The target is a DUF6922 domain-containing protein from Chloroflexota, and the sequence used here may be just one domain of it. The site is a mostly helical surface where aromatic and leucine side chains are bordered by arginines and loop aspartates. The binder is a nanobody, numbered sequentially along its chain rather than by an antibody scheme. Every structure and every rise or fall in binding below is a computed prediction, unconfirmed by experiment.

Target: MNDENRLPKSAYRYFWEIDPAQLDVSAHPRYVIERLLEYGDFPELRWLFRRFPREQIVDTLKRSRQLSRRRAAFWALYFDVPSHSVRCLQKPFHQQRDAIWPY

Starting nanobody: QVQLVESGGGLVQPGGSLRLSCAASGISIRSFIKGWYRQAPGKQRELVARSHVFESPNYADSVKGRFTISRDNDKSTVYLQMNSLKPEDTAVYYCNILFAGGGDSWFGTSWGQGTQVTVSS

The two are predicted to dock like this:
């Protein structure tokens, strides 16, 4: 069995839509990365950084529309990525959005 | 919140060495990154060195081979060993930490107040 193709059991609680024991990680990389960036703790995040190359994690961070602003801001600092390149941190030109740091 | 206290700065001649310390106080936390930044007068704050929990440490090109970041897990302290110091290393050095609680699921960052390093003959 290739354990890199399956979620660690500690991550199962974060994947409530599916049977996490049957998830094929290689078939759904963005889903897995996105969910663990939002909800993961140290054990799941350590697995995430071992399983995926840095570039793939960073690309997912930048393009995701599902991350909370707090988690997206944290990961932007972690990866040293400008916030304007992270979709969840951008202020839409013609849409009302809360400031990341409200007064 | 985590409070950070930098120490170890001072006046040193070119070619000398200093070791900066950054002690974290408060509750026990797990850090993702401990880092050192510096800001010279009239310049923007720049990264010097970062210790990553999941990745290898990285350094600014201007300090590679001369500076080494390290940590003492028993004392919750991160160090910056600065060797072969040059006048262009003169700056206020700041410690930065990105952290999460091991069971509280929130994430945050903290900065120290800075310690002055001056390299001149």
């Amino acid at each position: 069995m290739n354990d890199e193709n399956r979620l660690p059991k500690s991550a199962y609680r974060y994947f409530w839509e599916i049977d996490p024991a049957q998830l094929d990680v290689s078939a759904h990389p963005r889903y897995v990365i996105e969910r663990l960036l939002e909800y993961g703790d140290f054990p799941e995040l350590r697995w995430l950084f071992r399983r995926f190359p840095r570039e793939q994690i960073v690309d997912t961070l930048k393009r995701s529309r599902q991350l909370s602003r707090r988690r997206a801001a944290f990961w932007a600092l972690y990866f040293d990525v400008p916030s304007h390149s992270v979709r969840c941190l951008q202020k839409p030109f013609h849409q009302q959005r809360d400031a990341i740091w409200p007064y | 919140q985590v409070q950070l206290v930098e120490s170890g700065g001072g006046l040193v001649q070119p070619g000398g060495s200093l070791r900066l310390s950054c002690a974290a106080s408060g509750i026990s936390i797990r850090s993702f990154i401990k880092g050192w930044y510096r800001q010279a007068p009239g310049k923007q704050r720049e990264l010097v060195a970062r210790s990553h929990v999941f990745e290898s440490p990285n350094y600014a090109d201007s300090v590679k081979g001369r500076f080494t970041i390290s940590r003492d897990n028993d004392k919750s302290t991160v160090y910056l060993q600065m060797n072969s110091l040059k006048p262009e290393d003169t700056a206020v050095y700041y410690c930065n930490i990105l952290f999460a609680g091991g069971g509280d699921s929130w994430f945050g960052t903290s900065w120290g107040q800075g310690t002055q390093v001056t390299v001149s003959s």

At the outset, the binder's Phe32, Ile33 and Leu98 gather around target Tyr78, while its Phe54 lies against target Leu45, Arg46 and Phe49. Binder Glu55 forms a salt bridge with target Arg54 and a hydrogen bond to Tyr78. Each variant is compared with the parent sequence, meaning the best design up to that point.

Arg30Gln/Phe54Tyr is predicted to destabilize the complex. In the parent, Arg30 in CDR1 rests on target Phe42, and Phe54 in CDR2 covers Leu45, Arg46 and Phe49. The variant cannot be placed reliably on the target. A hydroxyl may be hard to accommodate in that largely nonpolar patch, but the two replacements are not separated here.

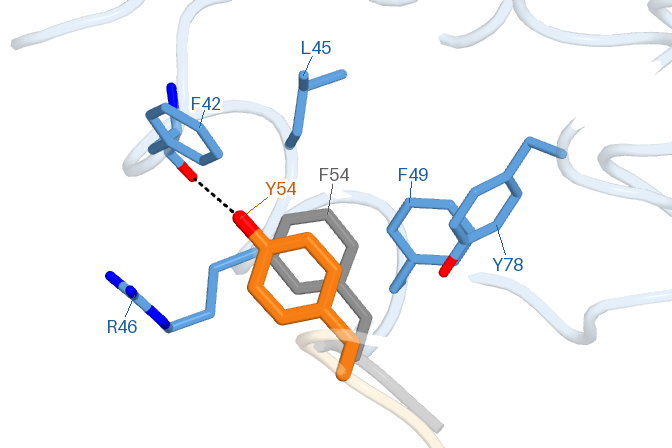
Phe54Tyr near target Leu45, Arg46 and Phe49, with the old side chain gray, the new one orange and target residues blue. Each close-up shows one of several predicted models, with close polar atoms joined by dashes; a bond that most other predictions lack is treated as absent in the text.

With Gly103Ala/Phe107Leu, both in CDR3, predicted binding is essentially unchanged. Leu107 keeps the old ring's contact with target Phe74 and also reaches Arg71, while Ala103 only grazes Asp41. An aliphatic side chain seems an adequate substitute at 107 in this setting.

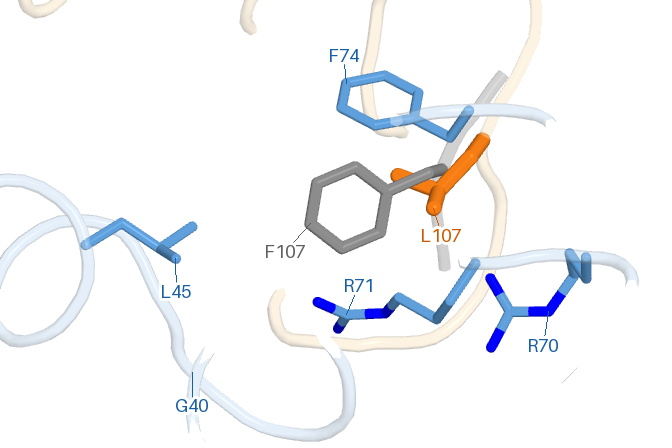
Phe107Leu beside target Arg70, Arg71 and Phe74.

Phe32Leu/Trp106Tyr gives a predicted loss. Phe32 in CDR1 spans target Phe42, Leu45, Phe74 and Tyr78, and Trp106 in CDR3 leans on Arg70. Both side chains shrink, plausibly leaving gaps, though no dependable binding mode emerges to show which matters.

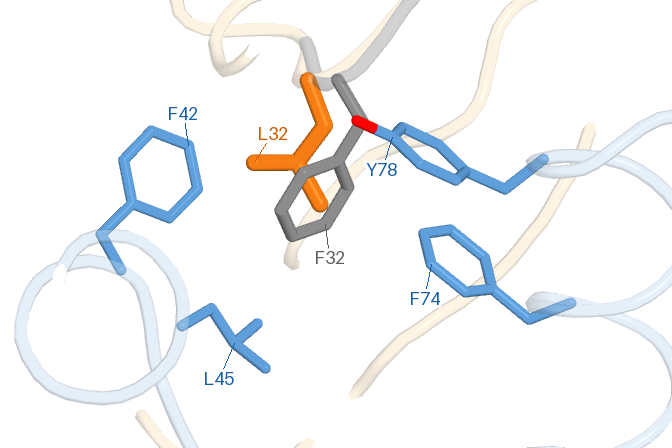
Phe32Leu among target Phe42, Leu45, Phe74 and Tyr78.

Arg30Glu/Ile33Val, in CDR1, leaves predicted binding about where it was. Glu30 gives up the arginine's contact with target Phe42, and the smaller Val33 still touches Tyr78. Tolerance of a charge reversal suggests that position 30 contributes little in this parent.

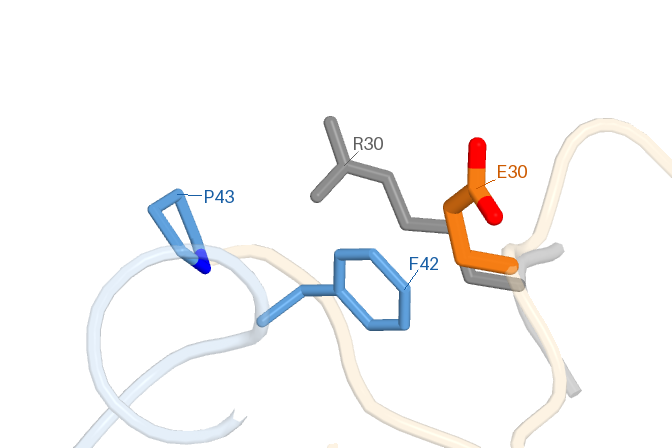
Arg30Glu next to target Phe42 and Pro43.

Phe54Val is predicted to diminish binding. This lone replacement leaves the binder without a well-defined position on the target. Valine is hydrophobic but short, and probably cannot cover Leu45, Arg46 and Phe49 as the ring does.

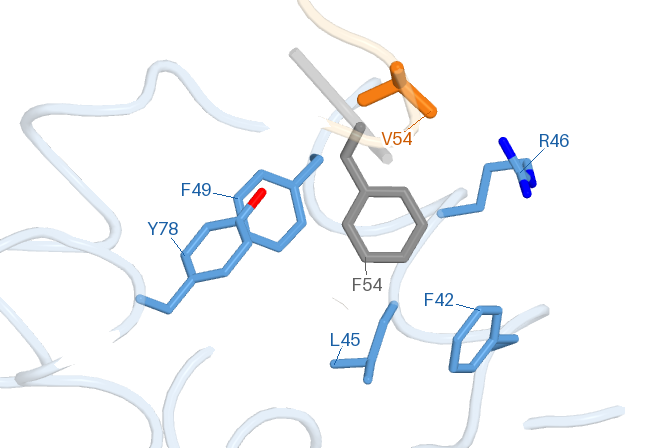
Phe54Val laid onto the parent's pose, near target Leu45, Arg46 and Phe49.

Arg30Gln/Gly108Leu makes no appreciable difference to predicted binding. Gln30 lies against target Phe42 as arginine does, and CDR3 position 108 makes no lasting contact as either glycine or leucine. Since Gln30 is tolerated here, Tyr54 becomes the likelier cause of the earlier predicted loss.

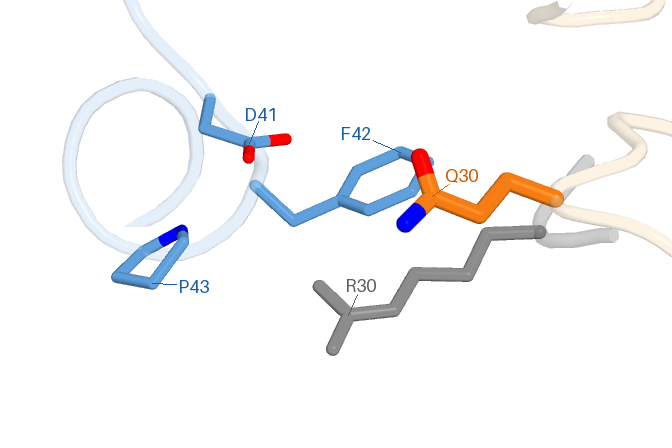
Arg30Gln beside target Asp41, Phe42 and Pro43.

For Val53Ala/Phe54Thr, predicted binding is reduced. Val53 in CDR2 only brushes target Phe42 and Arg46, so the greater sacrifice is probably the ring at 54, exchanged for a small polar group. The modelled complex is too uncertain to supply new contacts.

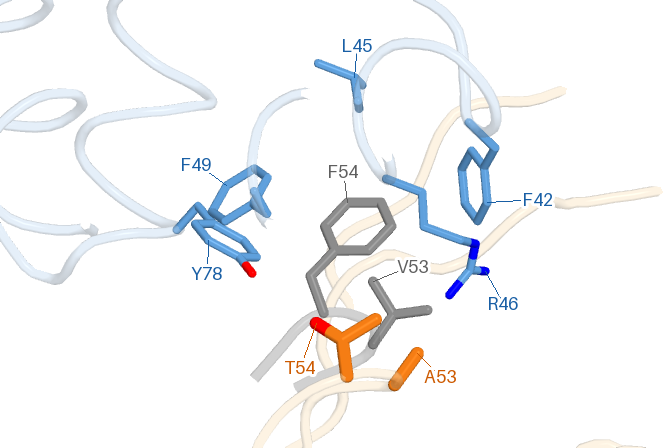
Val53Ala/Phe54Thr laid onto the parent's pose, near target Phe42, Leu45, Arg46 and Phe49.

Phe54Tyr/Gly101Arg is predicted to destabilize the complex. Gly101 in CDR3 sits just within reach of target Asp41, but no trustworthy arrangement is found in which an arginine could pair with it. Tyr54 has now accompanied a predicted loss with different partners, hinting that even an added hydroxyl is unwelcome.

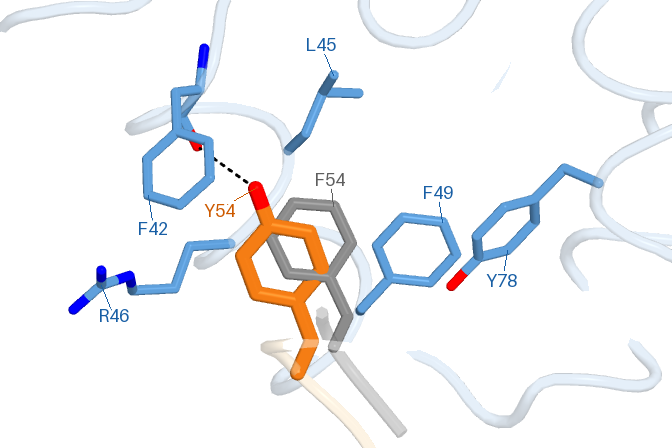
Phe54Tyr with target Phe42, Leu45, Arg46, Phe49 and Tyr78.

Phe54Gly/Ser105Ala also brings a predicted loss. Ser105 in CDR3 has no stable target contact to give up, whereas glycine at 54 removes the whole side chain from the Leu45 and Phe49 patch. That is the likelier reason the variant finds no convincing fit.

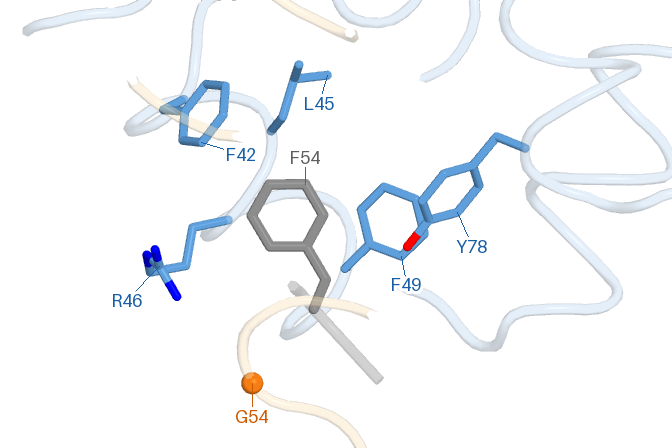
Phe54Gly laid onto the parent's pose, near target Leu45, Arg46 and Phe49.

Phe32Pro is predicted to diminish binding. It removes the ring that lies among the target's Phe42, Phe74 and Tyr78, and the binder's placement becomes uncertain. Proline also restricts the backbone, so lost packing and a distorted CDR1 are both possible causes.

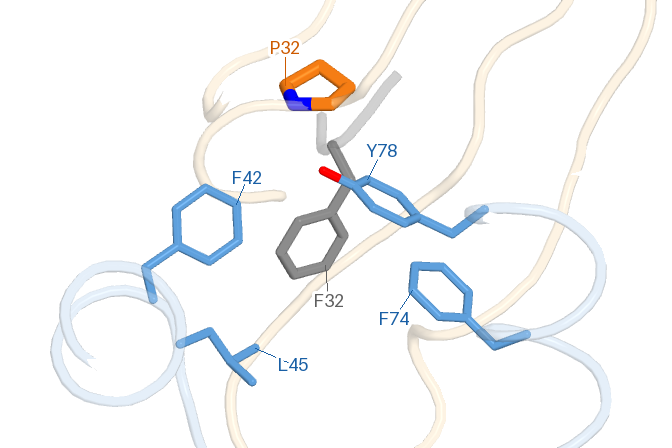
Phe32Pro laid onto the parent's pose, among target Phe42, Leu45, Phe74 and Tyr78.

With Arg30Trp/Phe107Glu, predicted binding holds steady. Trp30 takes over the contact with target Phe42. Glu107 still touches Phe74 and adds a salt bridge with Arg70, which may compensate for the missing ring.

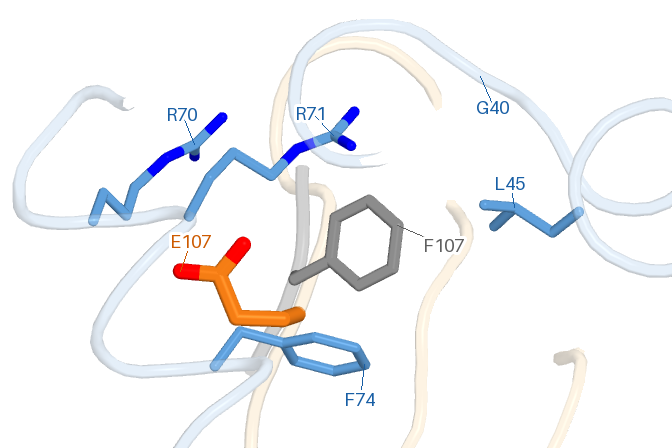
Phe107Glu beside target Arg70, Arg71 and Phe74.

Ile33Thr/Ser105Asp is predicted to stabilize the complex. Thr33 retains the contact with target Tyr78. Where serine made no lasting contact, Asp105 forms salt bridges with target Arg70 and Arg71, plus a backbone hydrogen bond to Arg70. Binder Val53 and Phe54 also settle against Phe42. Charge pairing is the natural explanation, although neither replacement is tested alone. This variant becomes the parent sequence.

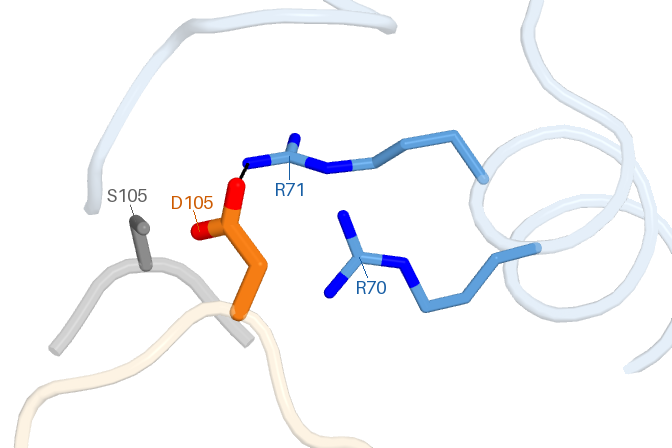
Ser105Asp with target Arg70 and Arg71.

Asp104Leu, in CDR3, is predicted to boost binding greatly. The aspartate has no persistent partner, but leucine nestles against target Arg71 and Phe74 and makes a backbone hydrogen bond to Arg70. Binder Gly103 gains a backbone hydrogen bond to Arg71, while Asp105 loses its salt bridge to that residue. Leucine probably anchors the loop by burying nonpolar surface against the ring and the arginine's hydrocarbon stem, so a nearby arginine does not always call for an acid. The replacement is carried forward.

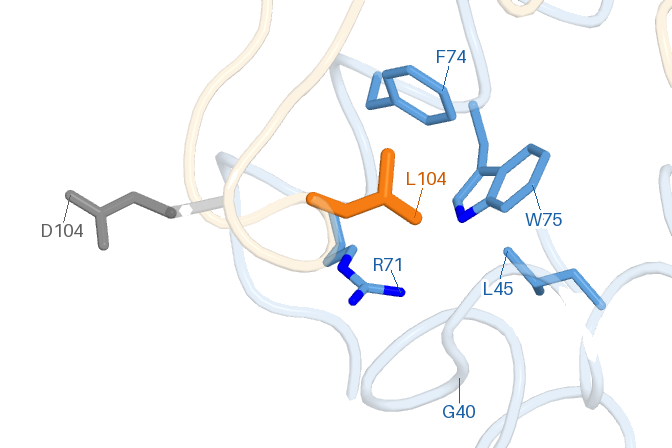
Asp104Leu near target Arg71, Phe74 and Trp75, with the old binder laid onto the new pose.

Arg30His/Phe107Asn produces a large predicted loss. In the current parent, Arg30 pairs with target Asp41 and touches Phe42, while Phe107 contacts Arg70, Ala73, Phe74 and Leu77. Neither new residue holds on to the target, the binder shifts, and its Thr33 loses Tyr78. Both positions tolerated other replacements earlier, so they may matter more now that their contacts are broader, or these particular side chains may fit poorly.

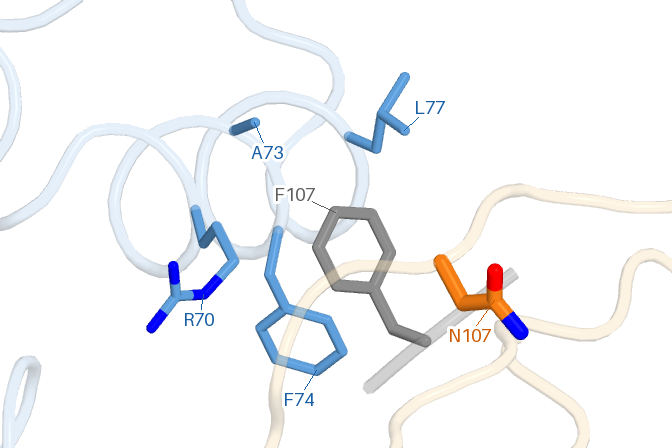
Phe107Asn near target Arg70, Ala73, Phe74 and Leu77.

With Thr33Val/His52Tyr, predicted binding is improved. Both binder positions, in CDR1 and CDR2 respectively, touch target Tyr78 before and after. Valine swaps a hydroxyl for a methyl and tyrosine offers a larger ring, so together they may enclose Tyr78 better, though their shares are unknown. The predicted gain comes despite lost hydrogen bonds from binder Arg50 to the Leu77 backbone and from Phe54 to Tyr78. This is the new parent sequence.

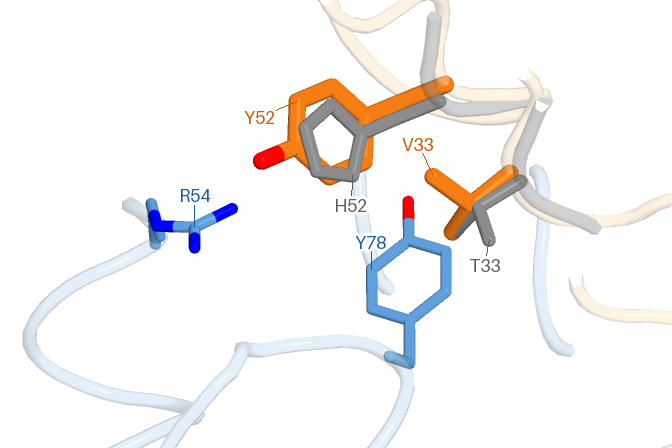
Thr33Val/His52Tyr with target Arg54 and Tyr78.

Ser56Gly/Ala100Val is predicted to destabilize the complex. CDR2 position 56 stays clear of the target, and Val100 in CDR3 makes fuller contact with target Phe74 than alanine does. However, binder Gly103 loses its backbone hydrogen bond to Arg71. Valine may nudge CDR3 out of place or glycine may loosen CDR2, but the contacts do not settle which.

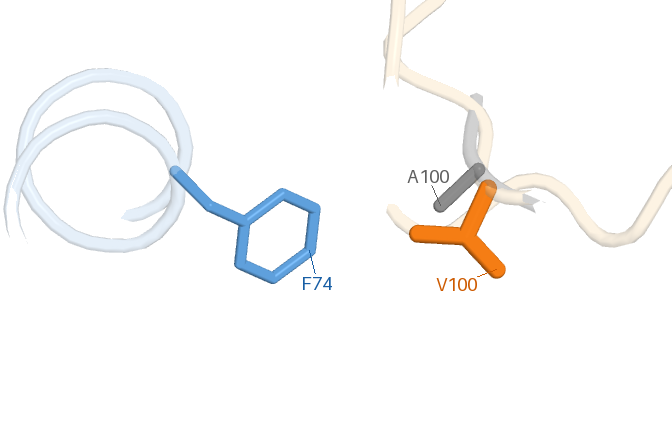
Ala100Val against target Phe74.

Phe32Leu/Leu98Ile is predicted to diminish binding. Leu32 keeps target Phe74 but trades Tyr78 for Phe42. In CDR3, Leu98 touches Phe74, Leu77 and Tyr78, whereas isoleucine, branched closer to the backbone, reaches only Leu77. Binder Arg50 gains hydrogen bonds to the backbone of Leu77 and Tyr78, apparently too little to offset the thinner packing.

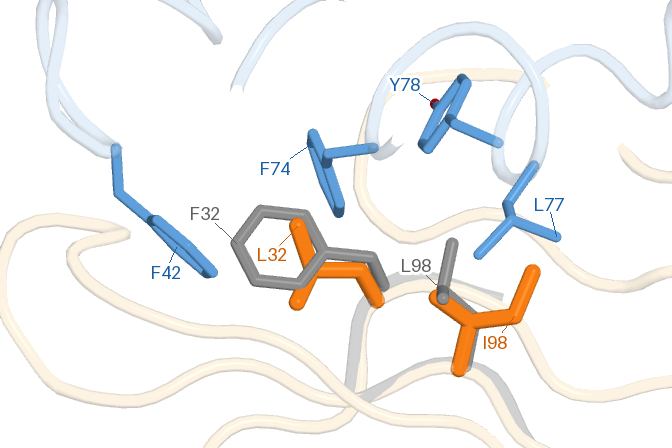
Phe32Leu/Leu98Ile among target Phe42, Phe74, Leu77 and Tyr78.

For Phe32Met/Tyr52Val, predicted binding is reduced. Met32 likewise leaves target Tyr78 for Phe42, and Val52 still meets Tyr78 but with a smaller side chain. Binder Arg50 again bonds to the target backbone, yet comes close to the like-charged target Arg54. The loss of both rings and this repulsion could each contribute.

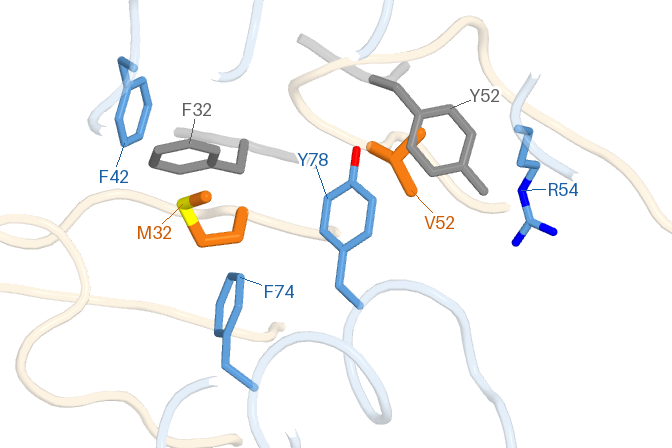
Phe32Met/Tyr52Val near target Phe42, Arg54, Phe74 and Tyr78.

The best design overall carries Ile33Val/His52Tyr/Asp104Leu/Ser105Asp. Its interface is modelled with confidence, and its predicted binding is much stronger than that of the starting nanobody.

Final nanobody: QVQLVESGGGLVQPGGSLRLSCAASGISIRSFVKGWYRQAPGKQRELVARSYVFESPNYADSVKGRFTISRDNDKSTVYLQMNSLKPEDTAVYYCNILFAGGGLDWFGTSWGQGTQVTVSS

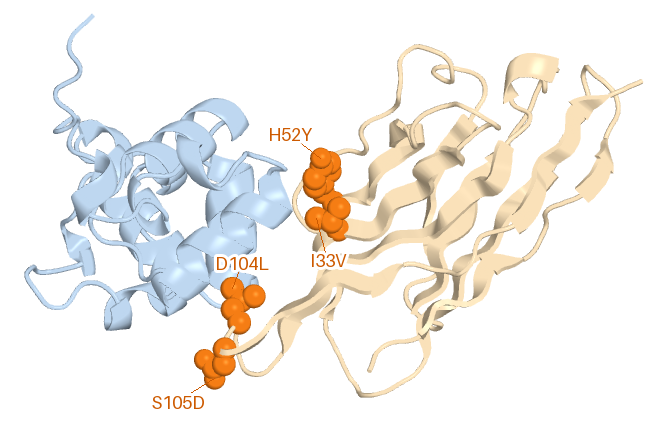
The final complex, with the target pale blue, the binder pale orange and side chains that differ from the start as orange spheres.

The predictions favor a binder that covers the target's aromatic surface with well-fitted nonpolar side chains. Binder position 54 is best left as phenylalanine against Phe42, Leu45, Arg46 and Phe49, since every variant with tyrosine or a smaller residue there fares worse. Around target Phe74 and Tyr78, they favor Phe32 and Leu98, with Val33 and Tyr52 as a pair and Glu55 bridging to target Arg54.

At the Arg70 and Arg71 edge, the clearest predicted gain comes from leucine at binder position 104, accompanied by backbone hydrogen bonds from CDR3. Aspartate is favored at 105, although its salt bridges do not persist in the final model. Once that loop is seated, Arg30 and Phe107 are safest kept. The changes to avoid are those that shrink the rings at 32 and 54 or give up packing around Tyr78, even when new hydrogen bonds appear in exchange.